# Side-chain edits in a minibinder against archaeal ribonuclease P protein component 4

The starting design is an 89-residue minibinder that lays its second helix across archaeal ribonuclease P protein component 4, with its first helix and loops touching the edges of the site. All structures here are computer-generated, and every effect on binding is predicted from them rather than measured.

Target sequence: MSKKRKRRIAKNRIRILFEEAKKAALADELERADRYVELARKIGMKHNVSLPSKYKRRFCKNCYSYLHPGRSCRVRLKDGILVSRCSGCGTINRYGYEDDEKNNQR

Starting design: DDFDFEDYEYNKKNIKRIAKFVSKKAIKKAKKKKKKKYYDYYDDEDDYDEEDIEYDLENLIYAAFPKLSKKEKKEAIKQAKEAIKELLQ

A model of the two together, with the target as the first chain:
Amino acid sequence: MSKKRKRRIAKNRIRILFEEAKKAALADELERADRYVELARKIGMKHNVSLPSKYKRRFCKNCYSYLHPGRSCRVRLKDGILVSRCSGCGTINRYGYEDDEKNNQR
Amino acid sequence: DDFDFEDYEYNKKNIKRIAKFVSKKAIKKAKKKKKKKYYDYYDDEDDYDEEDIEYDLENLIYAAFPKLSKKEKKEAIKQAKEAIKELLQ
Repeated sequence: MSKKRKRRIAKNRIRILFEEAKKAALADELERADRYVELARKIGMKHNVSLPSKYKRRFCKNCYSYLHPGRSCRVRLKDGILVSRCSGCGTINRYGYEDDEKNNQR
Repeated sequence: DDFDFEDYEYNKKNIKRIAKFVSKKAIKKAKKKKKKKYYDYYDDEDDYDEEDIEYDLENLIYAAFPKLSKKEKKEAIKQAKEAIKELLQ
């Protein structure tokens, strides 16, 4: 199997894992949601596939907990920027609704 | 309380503001995707489907109307989704 095909399969697995993480969080199964995030990150590292920024926004930049408003984080909106405070570690995660890769950099 | 900020009044005007905000993002992502068809290779960064819309709406509604009940938040999300569909037709 070529590297190109392996990377494509990995990207599709990552997409599915974030869909499953959302389903788990909506069912109040936050530990399962965290496990899906962990697996998606491991797959990305194994195949040198960077996680798309739209998925990086869905977990805490510090503790990698899945961010579900009202359960694992408290969210607010300030001047068009989503401010998400992780309930587990207290980290403030900020996301603009523009295409801004810097939201997840460290 | 350092994390607190101003609550939005729960009304149709602010629901429509949220819907317009998400609609603009969807249109912007669609334009970027068209520009990339020359490469054929898909980049997930430009994909913005119904699942992505729902994730953004959930966060925005929870942020804008924190005092609504869980059931009222689900209704607000439904109203915002309907408004988005009208804006994107």

The second helix begins with acidic residues: Glu51, Asp52 and Glu54 form salt bridges with a basic patch made of target Lys22, Lys54 and Arg58. Binder Tyr55 hydrogen-bonds to the backbone of target Leu67. Further along, binder Glu58, Asn59 and Tyr62 surround target Pro69, and binder Ala63 faces the target strand from Val75 to Leu77.

## Step 1: Asp44→Phe and Glu54→Tyr

Predicted binding by the variant with Asp44→Phe and Glu54→Tyr falls far below that of the starting design. Originally, binder Asp44 rests against target Pro52 from a loop, and binder Glu54 pairs with target Lys22. The variant cannot be placed reliably, so its contacts are unknown. Trading acids for bulky rings may suit this basic surface poorly, but the effects are not separated. Neither edit is kept.

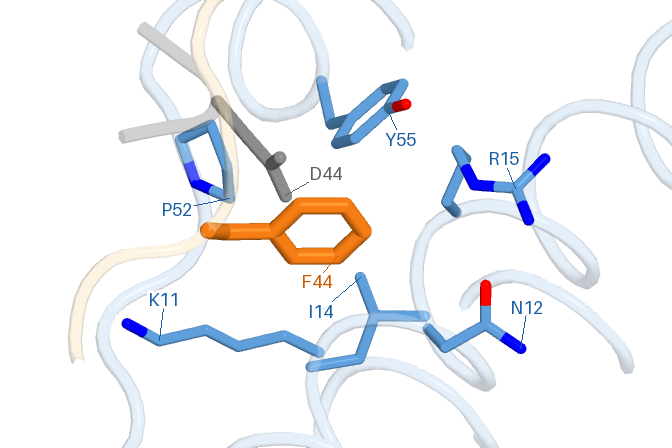
Asp44→Phe, overlaid on the earlier pose near target Lys11, Arg15 and Pro52, with the old side chain gray, the new one orange and target residues blue. Here and below, any dashes link polar atoms that lie close in one sampled model; the text goes by what most predictions agree on, which may be fewer bonds.

## Step 2: Tyr62→Phe

The binder bearing Tyr62→Phe is predicted to engage the target about as tightly as the working design does. Late in the second helix, either ring lies against target Pro69 and Gly70, which suggests that the hydroxyl contributes little. Tyrosine stays.

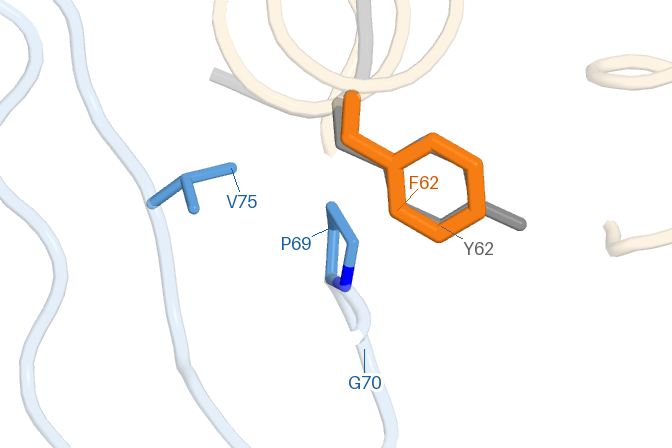
Tyr62→Phe beside target Pro69, Gly70 and Val75.

## Step 3: Tyr62→Leu

In this model, Tyr62→Leu appears to leave the binder far worse at binding the target. Where tyrosine covers target Pro69 and Gly70, the leucine variant has no dependable placement. Since phenylalanine is tolerated, this target loop probably needs a flat aromatic face, which a branched aliphatic chain cannot offer. The edit is dropped.

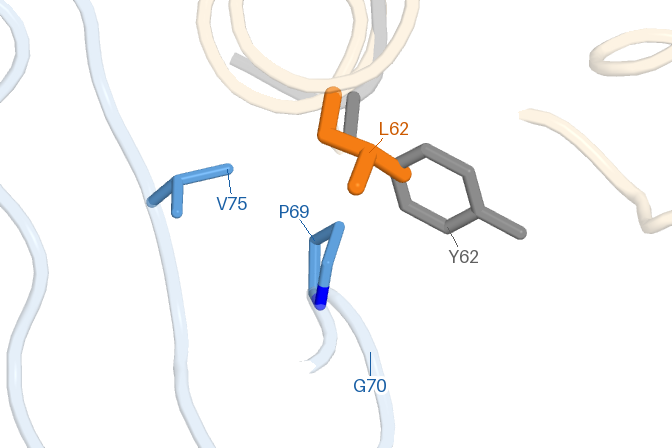
Tyr62→Leu, overlaid on the earlier pose beside target Pro69, Gly70 and Val75.

## Step 4: Asn59→Ile and Ala63→Trp

After Asn59→Ile and Ala63→Trp, the binder is expected to show a large loss in affinity relative to the working design. Binder Asn59 sits against target Pro69 and Leu82, and binder Ala63 meets the target strand a helical turn later. No trustworthy arrangement emerges for the variant. Tryptophan may be too large, or isoleucine the wrong shape, and both edits are discarded.

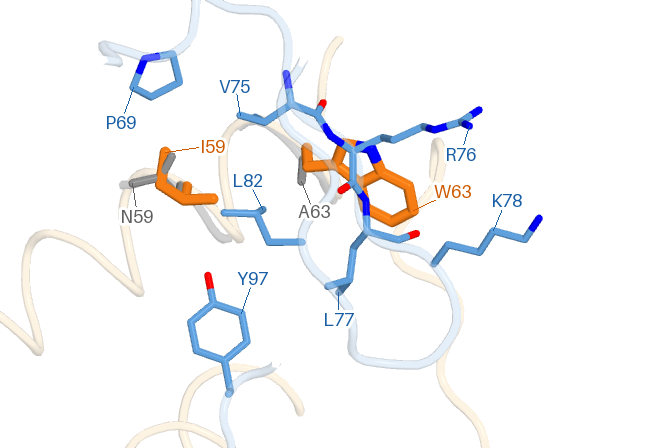
Asn59→Ile and Ala63→Trp, overlaid on the earlier pose near target Pro69, Val75, Leu77 and Leu82.

## Step 5: Glu58→Leu

Predicted binding by the Glu58→Leu variant surpasses that of the working design. From the middle of the second helix, glutamate contacts target Pro69 without forming a salt bridge. Leucine keeps that contact and adds target His68, while binder Glu45 gains contact with target Pro52. A nonpolar side chain plausibly covers the histidine and proline rings without the cost of stripping water from a charge. The edit enters the working design.

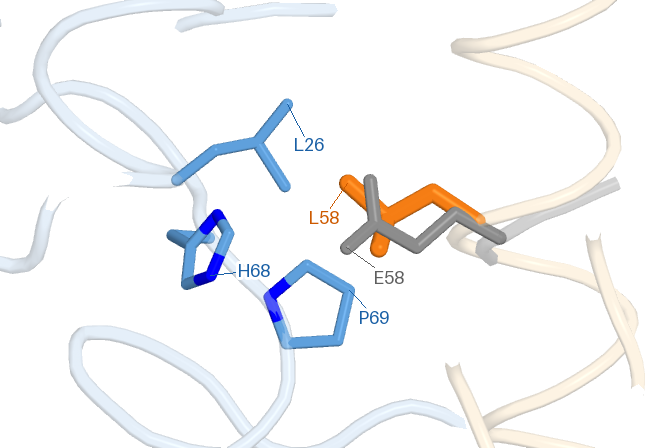
Glu58→Leu beside target Leu26, His68 and Pro69.

## Step 6: Glu6→Arg and Glu45→Tyr

With Glu6→Arg and Glu45→Tyr, the binder is modelled to hold the target about as tightly as the working design does. Both sit in binder loops. Position 6 loses a glancing contact with target Arg76. Binder Tyr45 exchanges the glutamate's hydrogen bonds to target Ser53 for bonds to target Ser50 and Lys54, and spreads from target Pro52 onto Lys11, Ile14 and Val49. Binder Asp43 also pairs with target Lys11, but binder Leu58 leaves target His68. Gains and losses may cancel, and neither edit is kept.

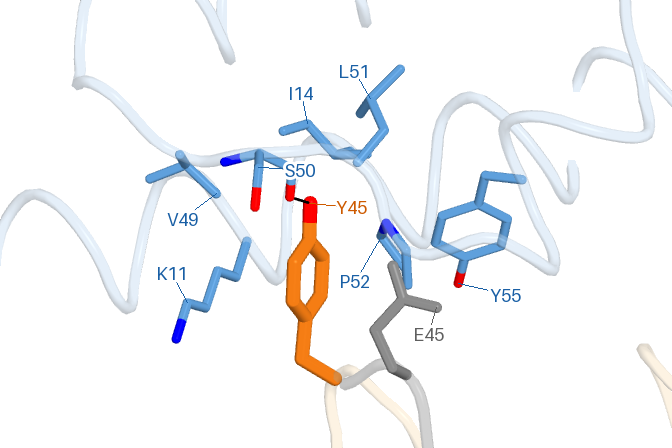
Glu45→Tyr near target Lys11, Ile14, Val49, Ser50 and Pro52, with the old binder overlaid on the new pose.

## Step 7: Asn59→Val

In the model, Asn59→Val makes the binder worse at binding the target. Asparagine fits against target Leu82, whereas valine only grazes target Pro69, Val75 and Leu82. The salt bridge from binder Lys70 to target Asp28 also disappears. Valine branches close to the backbone and may lack the shape to fill this space. Asparagine stays.

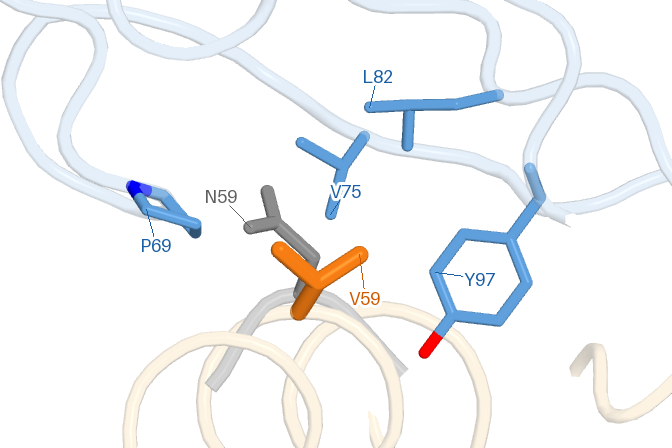
Asn59→Val among target Pro69, Val75, Leu82 and Tyr97.

## Step 8: Lys28→Arg and Glu51→Asp

After Lys28→Arg and Glu51→Asp, the binder is expected to gain affinity over the working design. In the first helix, binder Lys28 has no lasting partner, but arginine forms a salt bridge with target Glu98 and a hydrogen bond to its backbone. Binder Asp51 preserves the salt bridges to target Lys22 and Arg58, though it loses a backbone hydrogen bond and, like binder Asp49, lies near the similarly charged target Glu19. The new arginine contacts are a possible explanation, but neither edit is tested alone. Both are carried forward.

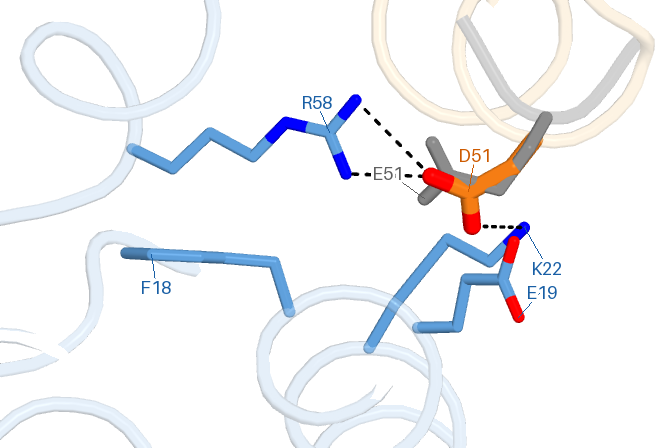
Glu51→Asp beside target Phe18, Glu19, Lys22 and Arg58.

## Step 9: Arg28→Lys and Leu58→Glu

Computed binding by the variant with Arg28→Lys and Leu58→Glu trails that of the working design by a wide margin. Lysine gives up the bonds to target Glu98 and merely brushes it, while glutamate keeps target Pro69 but loses His68. The result agrees with the advantage of leucine in step 5, although arginine's share remains unresolved. Both reversions are rejected.

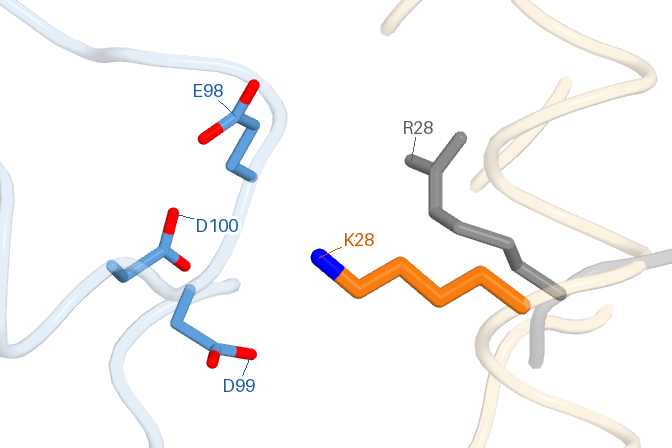
Arg28→Lys near target Glu98, Asp99 and Asp100.

## Step 10: Ala63→Val

The binder bearing Ala63→Val is predicted to engage the target more tightly than the working design does. At this stage alanine contacts target Val75 and Arg76, and valine extends to target Leu77, which binder Leu60 releases. Elsewhere, binder Lys25 gains a hydrogen bond to target Tyr95, and binder Tyr55 meets target Arg57. A modest increase in nonpolar bulk seems to fill space against the strand. Valine is adopted.

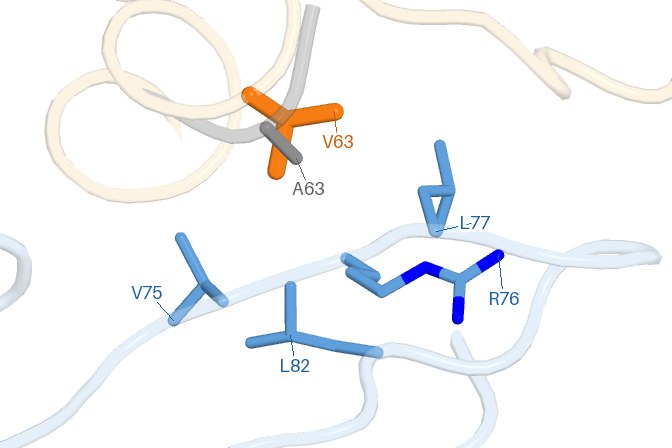
Ala63→Val against target Val75, Arg76, Leu77 and Leu82.

## Step 11: Asn59→Thr

In this model, Asn59→Thr appears to leave the binder much worse at binding the target. Threonine retains target Pro69 but shifts from target Leu82 to Val75. Binder Lys25 loses its hydrogen bond to target Tyr95, and new ones from binder Tyr42 and Asp56 evidently do not compensate. Threonine is polar but branches like valine, suggesting that polarity alone cannot replace asparagine's shape. The edit is dropped.

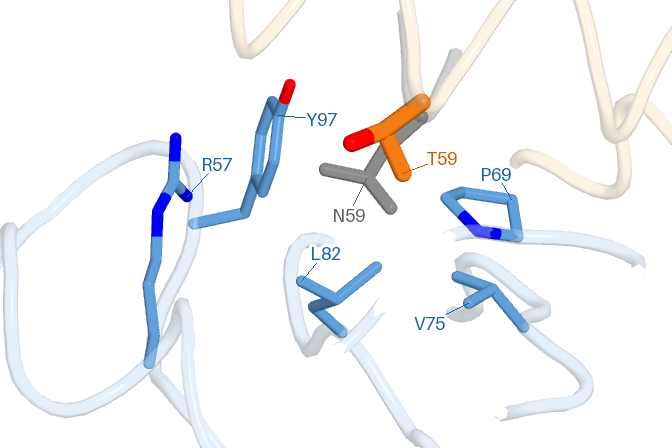
Asn59→Thr among target Arg57, Pro69, Val75, Leu82 and Tyr97.

## Step 12: Asp47→Ala and Lys67→Asn

After the loop edits Asp47→Ala and Lys67→Asn, the binder is expected to show roughly the affinity of the working design. Binder residue 47 hydrogen-bonds to target Lys54 through its own backbone, which alanine can also do. Binder residue 67 has no persistent target partner in either form. Neither edit is retained.

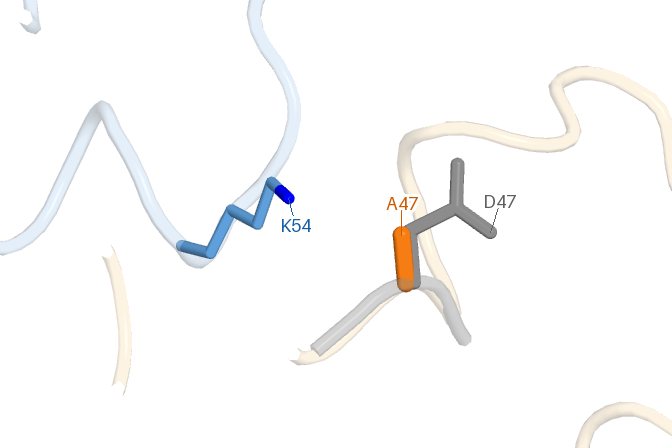
Asp47→Ala beside target Lys54.

## Step 13: Asn59→Thr and Leu88→Met

Predicted binding with Asn59→Thr and Leu88→Met lags far behind that of the working design. Threonine again trades target Leu82 for Val75, and binder Tyr55 and Asp56 lose their interactions with target Arg57. Binder residue 88, in the third helix, stays off the interface. Step 11 shows that threonine alone can account for a large loss. Both edits are discarded.

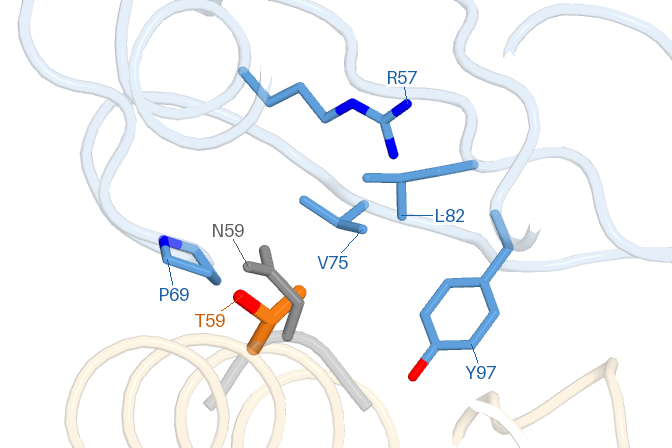
Asn59→Thr with target Arg57, Pro69, Val75, Leu82 and Tyr97.

## Step 14: Phe3→Tyr and Tyr62→Asn

The binder carrying Phe3→Tyr and Tyr62→Asn is modelled to engage the target less tightly than the working design does. Near the binder's N-terminus, Phe3 now only skims target Leu77 and Glu98, and tyrosine settles on target Asp79 instead. Binder Asn62 keeps target Pro69 but loses Gly70, and binder Asp47 loses its bond to target Lys54. This fits a need for a ring at position 62, though either edit may contribute. Neither is kept.

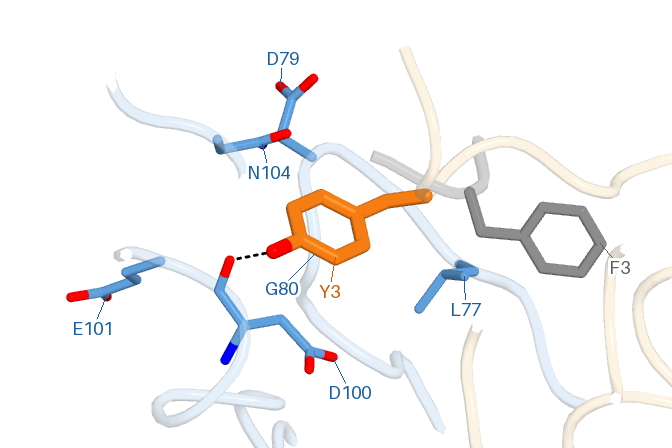
Phe3→Tyr near target Leu77, Asp79 and Gly80.

## Step 15: Tyr55→Thr

In the model, Tyr55→Thr leaves the binder far poorer at binding the target. From the second helix, tyrosine lies along target Arg57 and Arg58 and hydrogen-bonds to the backbone of target Leu67. Threonine reaches only target Arg58. Binder Asp56 also loses its salt bridge to target Arg57, and binder Asn59 its contact with target Pro69. The ring and its distant hydroxyl probably anchor this stretch of helix, and tyrosine stays.

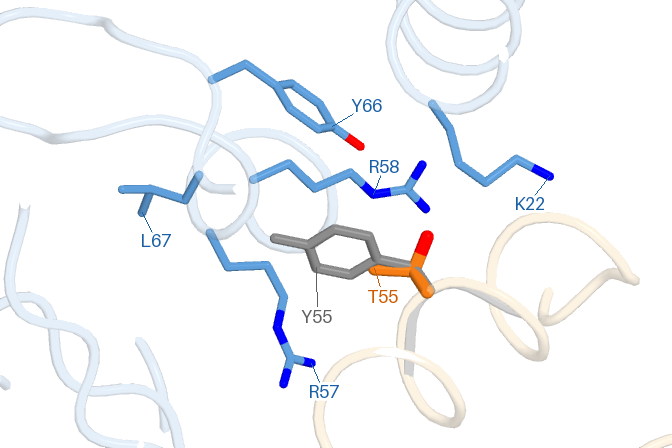
Tyr55→Thr among target Lys22, Arg57, Arg58, Tyr66 and Leu67.

## Step 16: Leu88→Met

After Leu88→Met alone, predicted affinity is about level with that of the working design. Neither side chain makes lasting contact with the target, which supports threonine as the cause of the loss in step 13. The edit is not adopted.

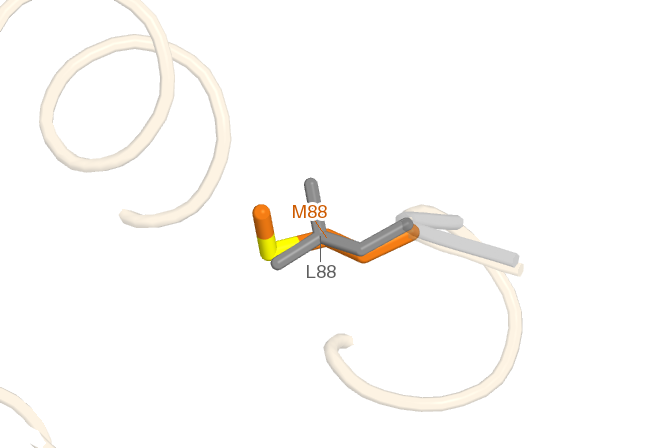
Leu88→Met, with no target residue near enough to be drawn.

## Step 17: Arg28→Ser and Glu54→Gly

Computed binding by the variant with Arg28→Ser and Glu54→Gly trails that of the working design. Binder Arg28 now hydrogen-bonds to the backbone of target Tyr97, a link that serine does not make. Glycine removes the salt bridge to target Lys22 and may also loosen the second helix. Either loss could matter, and both edits are dropped.

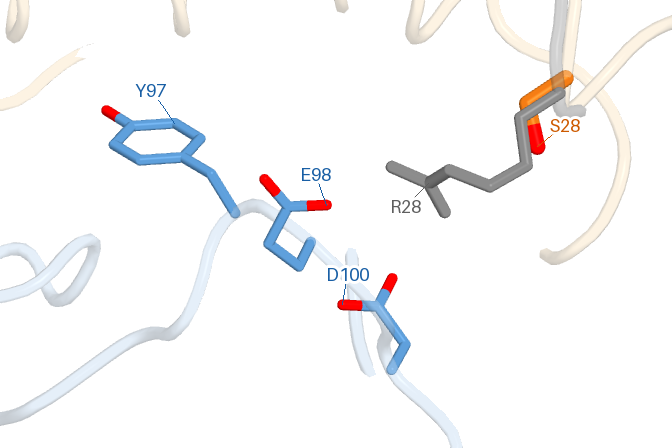
Arg28→Ser near target Tyr97, Glu98 and Asp100.

## Step 18: Glu54→Tyr

The binder bearing Glu54→Tyr is predicted to hold the target less tightly than the working design does. Tyrosine contacts target Lys22 and Leu26 but cannot replace glutamate's salt bridge to that lysine. Binder Asp51 also loses its salt bridge to target Arg58. Charge pairing appears more valuable here than added nonpolar surface. Glutamate stays.

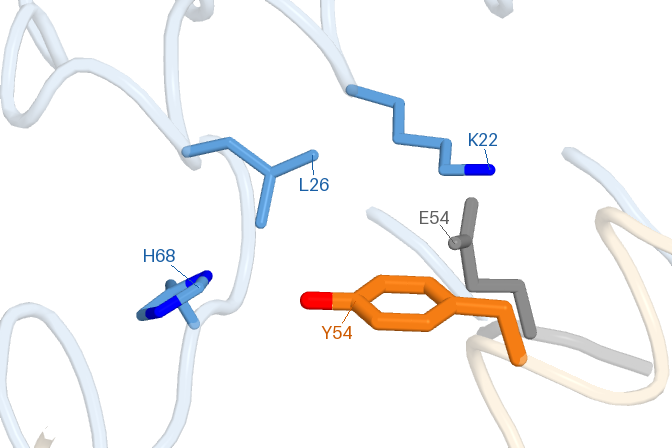
Glu54→Tyr beside target Lys22, Leu26 and His68.

## Step 19: Glu6→His

In this model, Glu6→His appears to leave the binder no better or worse at binding the target. The loop glutamate only brushes target Arg76, and histidine finds no stable partner, so little seems to be lost. The edit is not kept.

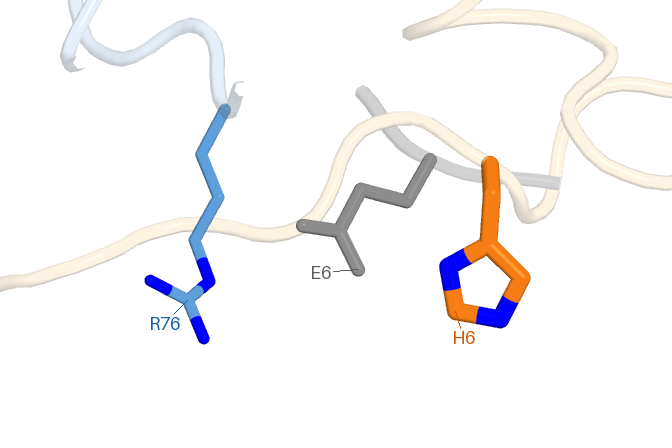
Glu6→His near target Arg76.

## Final design: Lys28→Arg, Glu51→Asp, Glu58→Leu and Ala63→Val

The best design carries these four edits. It is predicted to bind far better than the starting design, and its interface is modelled with confidence.

Final sequence: DDFDFEDYEYNKKNIKRIAKFVSKKAIRKAKKKKKKKYYDYYDDEDDYDEDDIEYDLLNLIYVAFPKLSKKEKKEAIKQAKEAIKELLQ

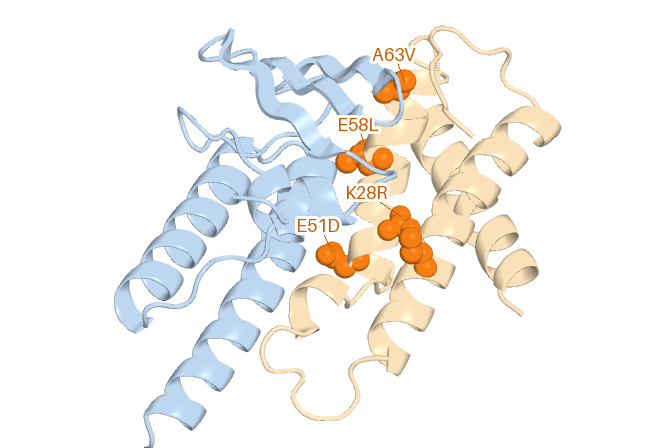
The final complex, with the target pale blue, the binder pale orange and the side chains that differ from the start as orange spheres.

## What the target wants from a binder

The predictions favor a helix that begins acidic and continues with closely fitted, mostly nonpolar side chains. Binder Asp51, Asp52, Glu54 and Asp56 pair with target Lys22, Lys54, Arg57 and Arg58, and binder Tyr55 reaches from among them to the backbone of target Leu67. Around target Pro69, the favored binder residues are leucine at 58, asparagine at 59, and tyrosine or phenylalanine at 62. Valine at 63 suits the target strand better than alanine. Arginine at 28 adds a link to the target's C-terminal region, although its predicted benefit is never isolated.

The predictions argue against valine or threonine at binder position 59, threonine at 55, leucine at 62, and exchanging the charge at 54 for tyrosine. Tryptophan at 63 is suspect, though tested only alongside another edit. The edits tried at binder positions 6, 45, 47, 67 and 88 change little, even where they add contacts, so the models mainly reward matching shape and charge along the second helix.